Changing a minibinder against a sulfite reductase domain

The target is the FAD-binding FR-type domain of the sulfite reductase [NADPH] flavoprotein alpha-component from Blochmanniella floridana.

Target sequence: EFPLIAYLLNRQKITSCNSLKDVHHLEFDISGSGLCYQPGDALGIWYENDYNLVYELLELLNLTGRESVQIKNQSMCLDEALVKYCDLTQNTPVVVKSIATISQDKILLNLLQNQNQLNSFCSTTPIVEMFYQISMTKQLSSQELIQILRPMRPRFYSIASAQSEVGEEIHITVSVVRYTINGRIRSGGASSYLVDRVQDHDEIRIFVESNDNFRLP

Starting binder sequence: GDLTIIIYKDKDGNFSWKLEKPNSSLSDETLIYILREIMNQIRNTDDDDFYSSSDYDDEDDKYITFKIGDYSFIMYRKRDSNGDIYYEVTQR

In silico complex, binder last:
Amino acid sequence: EFPLIAYLLNRQKITSCNSLKDVHHLEFDISGSGLCYQPGDALGIWYENDYNLVYELLELLNLTGRESVQIKNQSMCLDEALVKYCDLTQNTPVVVKSIATISQDKILLNLLQNQNQLNSFCSTTPIVEMFYQISMTKQLSSQELIQILRPMRPRFYSIASAQSEVGEEIHITVSVVRYTINGRIRSGGASSYLVDRVQDHDEIRIFVESNDNFRLP
Amino acid sequence: GDLTIIIYKDKDGNFSWKLEKPNSSLSDETLIYILREIMNQIRNTDDDDFYSSSDYDDEDDKYITFKIGDYSFIMYRKRDSNGDIYYEVTQR
């Protein structure tokens, strides 16, 4: 499905400066899109990964980012593929198993033998941090990297607005995921995109999933 | 946990839900918020994101944990007697 284009109108932090929570209200302009929605529908947003994260990963893997790769029969540079088409944050058991097999790293191979340790590792260690911890016995190629990483998925947020009240706008609330691991600050992919990297009037690729069977009082 | 919710997602992407075990300390507004966030959690989770609770292949052992605000949940991906996928979400 082709996404529609919306534009960021307003972003406002709604948690106090004394709060440890970092929650923002976002308003998007959907004029001219023809989109109709109701409160309780989900807004799907296609995001971009942080260039700094992409080049940190590339440096760890001794890749330039200028390598040619294939995404669904389309050729592009590796850096573009990583920014737009790959999930770079969520580690999963499938990704860990693939890297363990290629790298033969004993830390990862040990994780595969204990399901609780594997689950804990995936929930606490983003993909880039995994690469800091392991030894690769051979150079991982650009196409191997693309095939191991999962395709990017849209991030869904509950629509907090009613079109009858706000017109051709959609409003959502975004809680920004931030954490520190191994002395480095890490952020959620979609939440940091929306709060830190999108600027006023930037184009945002969106779509709506209706929830016709879900009408709460 | 006190709260247990059963959620189905049909092949058209429509959700239905029921409370198996209510939590009387939650306001209706809080419950509605939690339900919407759980549905988004399901939308944001692929089959490959679920953890196995054992080393053996058992589809009813697949789960993920997550938080909504200050509340913690465990969600199991399950299959009913008709083969349809549903989710059992329990407050921890």
């Amino acid at each position: 499905e082709f996404p529609l284009i919306a534009y960021l109108l307003n972003r406002q932090k709604i948690t106090s400066c004394n709060s440890l929570k970092d929650v923002h209200h976002l308003e998007f302009d959907i004029s001219g899109s023809g989109l109709c929605y109701q409160p309780g529908d989900a807004l799907g947003i296609w995001y971009e990964n942080d260039y700094n994260l992409v080049y940190e990963l590339l440096e760890l893997l001794n890749l330039t980012g200028r390598e040619s790769v294939q995404i669904k029969n389309q050729s592009m540079c590796l850096d573009e593929a990583l920014v737009k088409y790959c999930d770079l944050t969520q580690n999963t058991p499938v990704v860990v198993k693939s890297i363990a097999t290629i790298s033969q790293d004993k830390i990862l191979l040990n994780l595969l033998q204990n399901q609780n340790q594997l689950n804990s590792f995936c929930s606490t260690t983003p993909i880039v941090e995994m690469f800091y911890q392991i030894s690769m016995t051979k150079q991982l190629s650009s196409q191997e990297l693309i095939q191991i990483l999962r395709p990017m998925r849209p991030r869904f947020y509950s629509i907090a607005s009613a079109q009858s009240e706000v017109g051709e706008e959609i409003h959502i609330t975004v809680s920004v995921v931030r954490y520190t691991i191994n002395g480095r600050i890490r952020s959620g992919g979609a939440s940091s995109y929306l709060v830190d990297r999108v600027q006023d009037h930037d184009e945002i690729r969106i779509f709506v999933e209706s929830n016709d069977n879900f009408r709460l009082p | 946990g006190d709260l247990t919710i059963i959620i189905y997602k049909d092949k058209d992407g429509n959700f239905s839900w029921k409370l198996e075990k209510p939590n009387s300390s939650l306001s209706d507004e809080t419950l509605i918020y939690i339900l919407r966030e759980i549905m988004n959690q399901i939308r944001n989770t692929d089959d490959d994101d679920f953890y196995s609770s054992s080393d053996y292949d058992d589809e009813d052992d697949k789960y993920i944990t997550f938080k909504i605000g200050d509340y913690s949940f465990i969600m199991y991906r399950k299959r009913d007697s008709n083969g349809d996928i549903y989710y059992e979400v329990t407050q921890r």

Every structure and outcome here is a computer prediction of the interface, and none has been measured in a lab.

Round 1. The binder's loop residue S54 only grazes the target's Q115. What does S54Q, a longer polar side chain, do?

Prediction: The modelled interface deteriorates, and the starting binder remains the working design. The variant has no reliable placement on the target, which so marginal a contact does not explain.

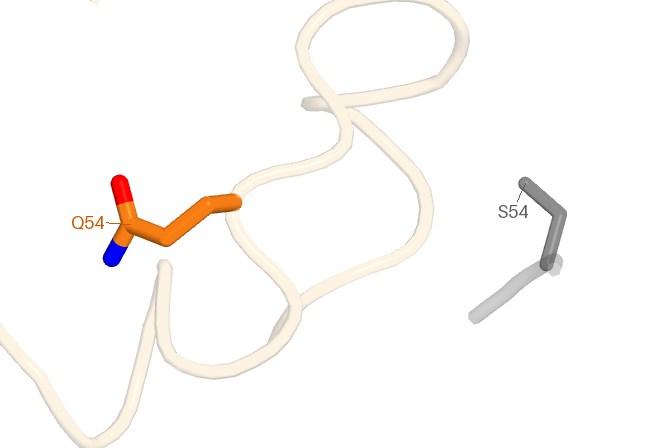
S54Q laid onto the earlier pose, with no target residue near enough to draw; in close-ups the old side chain is gray, the new one orange and target residues blue. Dashes in these pictures mark polar contacts in a single prediction; only those that persist from model to model count as bonds in the text.

Round 2. I32, in the binder's first helix, packs against the target's L216. How does the charged replacement I32R fare?

Prediction: Predicted affinity is about the same, and the change is not kept. R32 finds no lasting partner, and the binder's W17 also loses L216. These contacts appear dispensable at this stage.

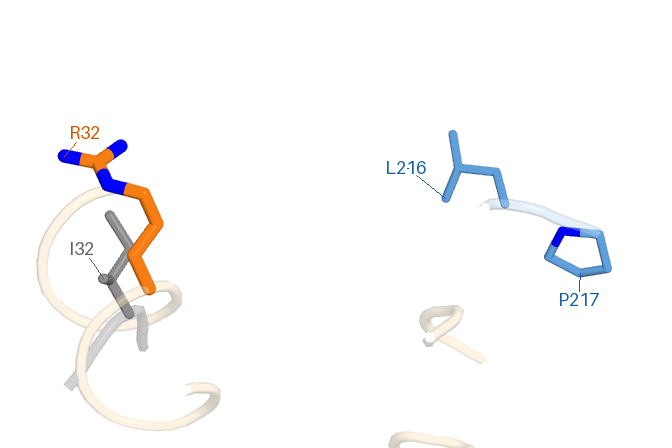
I32R with target residues L216 and P217.

Round 3. The binder's helix residue E37 brushes the target's S158, and its loop residue D55 brushes the target's Q115. What follows from E37S with D55S?

Prediction: The pair is predicted to bind worse and is dropped. Its position on the target is uncertain. Two negative charges go at once, but the faint original contacts give no grounds to blame either change.

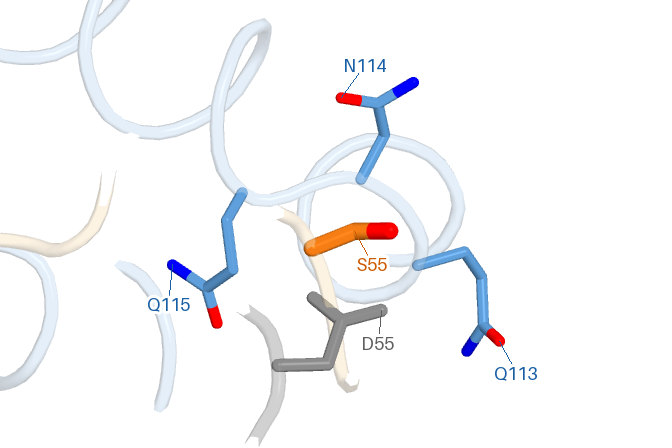
D55S with target residues Q113, N114 and Q115.

Round 4. Binder I32 rests on the target's L216. Further along the helix, R43 packs against target A42 and F156 and forms a salt bridge with E209. What happens with I32W and R43M together?

Prediction: The score is essentially level, so the working design stays. W32 keeps L216, while M43 lies against A42, F156 and Y157 without the salt bridge. The binder shifts: its D10, F15 and E29 gain hydrogen bonds to target N213, N211 and S16, while its R36, N40 and D48 lose contacts. Gains and losses may cancel.

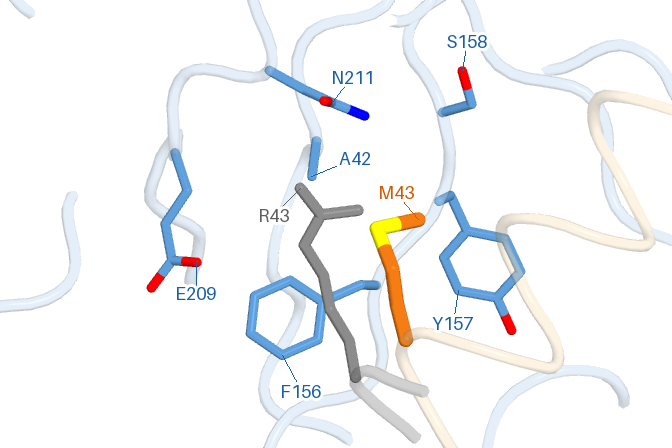
R43M with target residues including A42, F156, Y157 and E209.

Round 5. F15, on the binder's second strand, lightly touches target N213 and F214, and helix residue L35 packs against F214. What is the effect of F15A with L35M?

Prediction: The modelled interface holds steady, and neither change is adopted. M35 still covers F214, and A15 makes a backbone hydrogen bond to N213. Methionine probably supplies much the same nonpolar surface as leucine, and a backbone bond needs no ring.

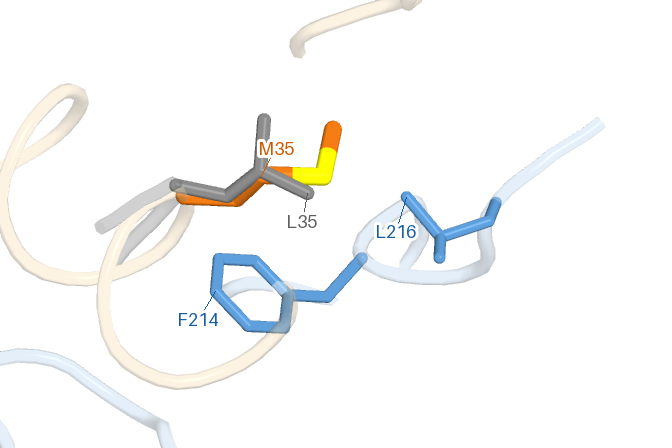
L35M with target residues F214 and L216.

Round 6. Binder R43 contacts target A42, F156 and E209, and binder loop residue D49 forms a salt bridge with the target's R150. How do R43L and D49W fare together?

Prediction: This is a large predicted loss, and the pair is discarded. No dependable pose emerges. Both salt-bridging groups give way to nonpolar ones, a plausible cause, though their shares cannot be separated.

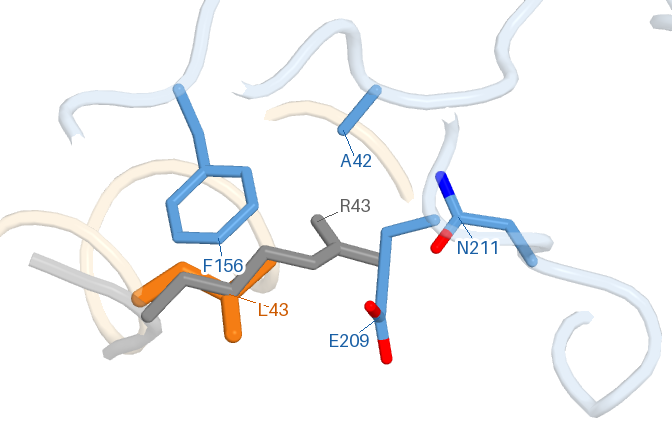
R43L with target residues A42, F156, E209 and N211.

Round 7. Binder F15 skims target N213 and F214. Binder helix residue N44 packs against target R155 and F156 and hydrogen-bonds to the F156 backbone. What comes of F15H with N44Y?

Prediction: Predicted affinity is far lower, and both changes are set aside. The model cannot place the variant with confidence. Tyrosine may be too bulky to reproduce asparagine's close backbone bond, although F15H could also contribute.

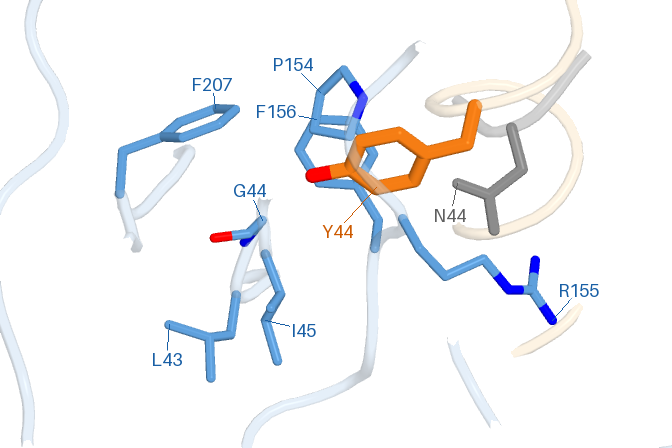
N44Y laid onto the earlier pose, with target residues including P154, R155 and F156.

Round 8. Binder N44 again starts against target R155 and F156, bonded to the latter's backbone. What does N44D, similar in size but negative, do alone?

Prediction: It is far inferior by the score and is not kept. Again the pose is unresolved. Asparagine's amide can donate a hydrogen bond, whereas aspartate normally only accepts. Together with the tyrosine result, this suggests that the site needs a compact donor.

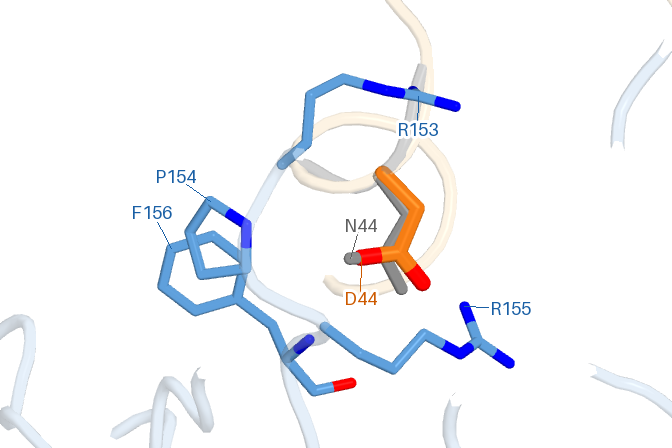
N44D laid onto the earlier pose, with target residues R153, P154, R155 and F156.

Round 9. D10, on the binder's first strand, has no consistent contact with the target. Does D10S make a difference?

Prediction: Predicted binding is virtually unchanged, and D10 stays. Serine makes no regular contact either, so there is probably little to gain or lose in this pose.

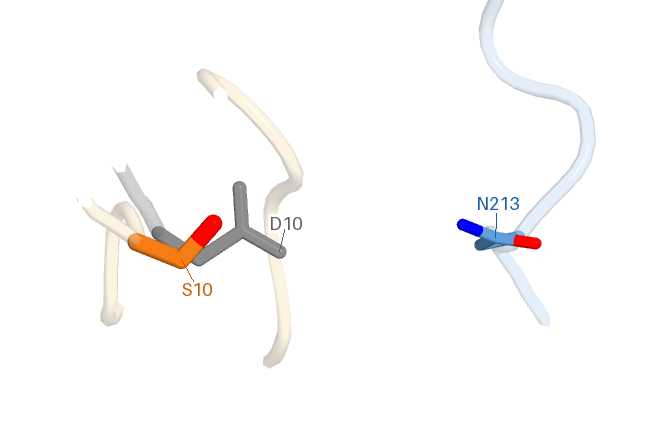
D10S with target residue N213.

Round 10. The binder's helix residue R36 packs against target G40 and F214, while I68, on its third strand, has no stable target contact. What do R36F and I68M do together?

Prediction: The modelled interface improves, and this becomes the working design. F36 lies against target S158, A160 and L216, and M68 reaches L20 and V23. The binder repositions, so that its F15 pairs backbones with target N213, its E29 hydrogen-bonds to S16 and its T30 meets L20. It gives up the salt bridge from R43 to target E209, along with packing by D48 and S52. Covering more nonpolar surface is the likely benefit, but neither change is tested alone.

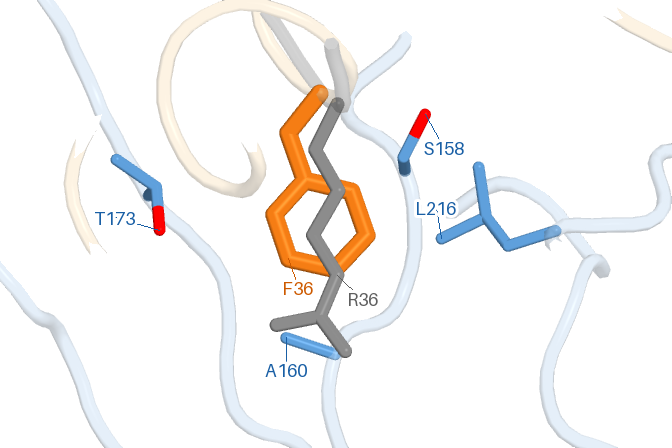
R36F, with the old binder laid onto the new pose, and target residues S158, A160, T173 and L216.

Round 11. Binder E37 now just reaches the target's S175, and binder D49 forms salt bridges with target R150 and R153. What results from E37R with D49Y?

Prediction: The variant is predicted to bind much worse, so the working design stands. It has no trustworthy pose. As in round 6, an aromatic residue replaces an acid facing arginine, which points to the lost charge pairing. Still, D49 never changes alone, and both variants that remove E37 also lose ground.

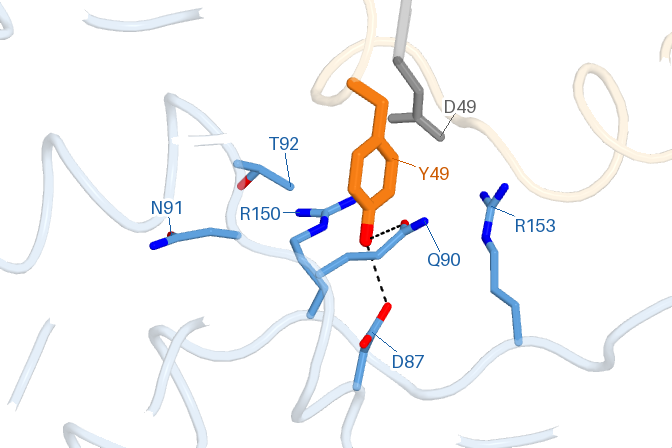
D49Y with target residues including Q90, R150 and R153.

Round 12. The binder's helix residue E29 hydrogen-bonds to the target's S16. How does the shorter acid in E29D fare?

Prediction: There is no appreciable predicted gain or loss, and E29 is retained. Aspartate loses the bond, presumably for lack of reach, while binder D46 gains a salt bridge with target R150. The S16 bond may be minor, or the new pairing may offset its loss.

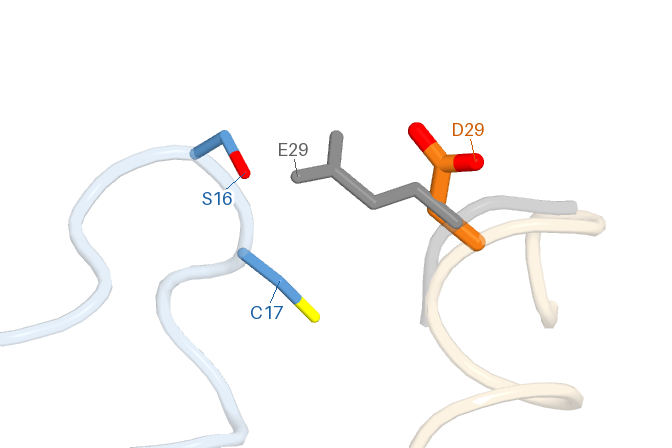
E29D with target residues S16 and C17.

Round 13. The binder's loop residue Y56 makes no persistent target contact. What does Y56D do?

Prediction: Predicted affinity is higher, and the change joins the working design. D56 does not engage the target either, so the contacts leave this gain unexplained.

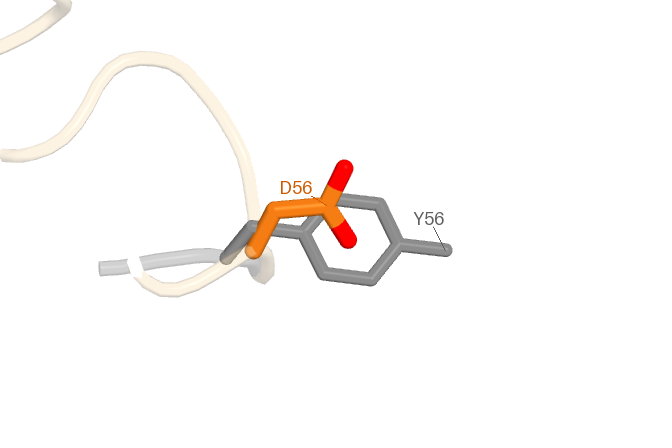
Y56D, with no target residue near enough to draw.

Round 14. The binder's helix residue N40 packs against the target's Y157 and hydrogen-bonds to the backbone of S158. What is the effect of N40Y?

Prediction: A large predicted gain makes this the working design. Y40 gives up the hydrogen bond and packs against both R155 and Y157. Elsewhere, binder Y33 meets target V23 as M68 leaves it, binder G69 pairs backbones with L20, and binder Y71 hydrogen-bonds to S19. A broad ring suits the flat faces of arginine and tyrosine, and it may also seat the binder better against the neighboring patch.

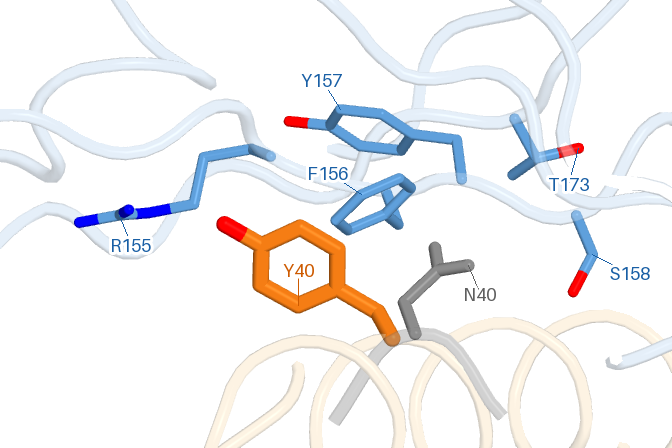
N40Y with target residues including R155, Y157 and S158.

Round 15. G69, in a binder loop, makes a backbone-to-backbone hydrogen bond with the target's L20. What happens with G69Y?

Prediction: The modelled interface deteriorates sharply, and glycine stays. Y69 packs against target L20 and K21, but the backbone bond disappears, as do contacts from binder E29 and T30 to target S16, C17 and L20. New contacts from binder Y51 to target C122 and from Y63 to N119 do not compensate. Glycine probably permits a close approach or backbone shape that tyrosine prevents.

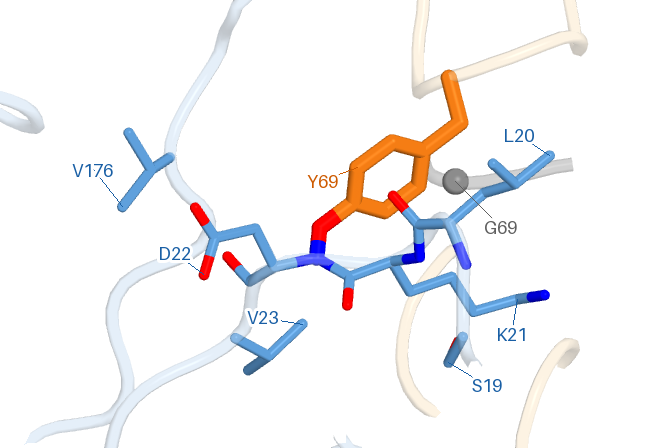
G69Y with target residues including S19, L20 and K21.

Round 16. Binder R43 now packs against target A42 and F156, and hydrogen-bonds to S158 and the backbones of G40 and D212. What does R43M do on its own?

Prediction: Predicted affinity is lower, and arginine is retained. M43 packs against F156, Y157 and S158 but makes none of those hydrogen bonds. Binder N14 loses target N213 and R215, and binder I32 loses P217, while Y51 and Y63 gain the same contacts as in round 15. Arginine's polar tip seems to anchor this pose. The level result in round 4 came with a second change and a different pose, before this network had formed.

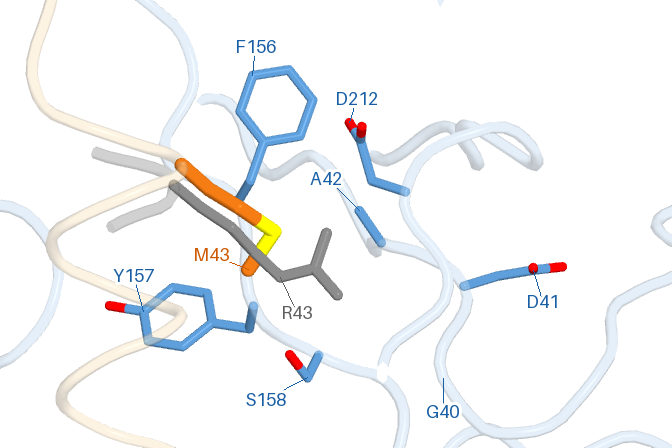
R43M with target residues including G40, F156, S158 and D212.

The best design overall is the one from round 14, carrying R36F, N40Y, Y56D and I68M. It is predicted to bind far better than the start, with a confidently modelled interface.

Final binder sequence: GDLTIIIYKDKDGNFSWKLEKPNSSLSDETLIYILFEIMYQIRNTDDDDFYSSSDDDDEDDKYITFKMGDYSFIMYRKRDSNGDIYYEVTQR

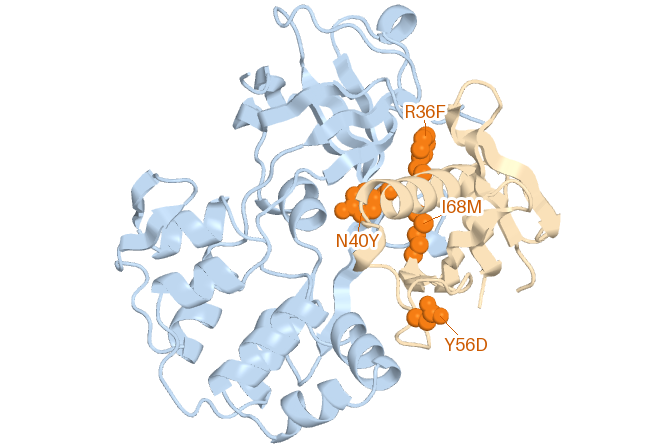
The whole final complex, with the target pale blue, the binder pale orange and side chains that differ from the start as orange spheres.

For this target, the predictions favor a binder helix laid along target residues R155 to S158. They favor an aromatic ring at binder position 40 against R155 and Y157, asparagine at 44 to bond with the F156 backbone, and arginine at 43 to combine packing with hydrogen bonds. Phenylalanine at 36 and methionine at 68 are supported as a pair, covering nonpolar surface around target L216 and L20. Glycine at 69 allows backbone pairing with L20.

In the final model, binder F15, W17, L35 and M39 surround target F214, and binder D46 and D49 face the target's R150 and R153 patch, although none of these is tested alone. Aspartate at 56 is favored for no evident reason. The predictions argue against bulk at 69, tyrosine or aspartate at 44, and a purely nonpolar side chain at 43 in the final pose. More tentatively, they advise against removing the acid at 49 or 37.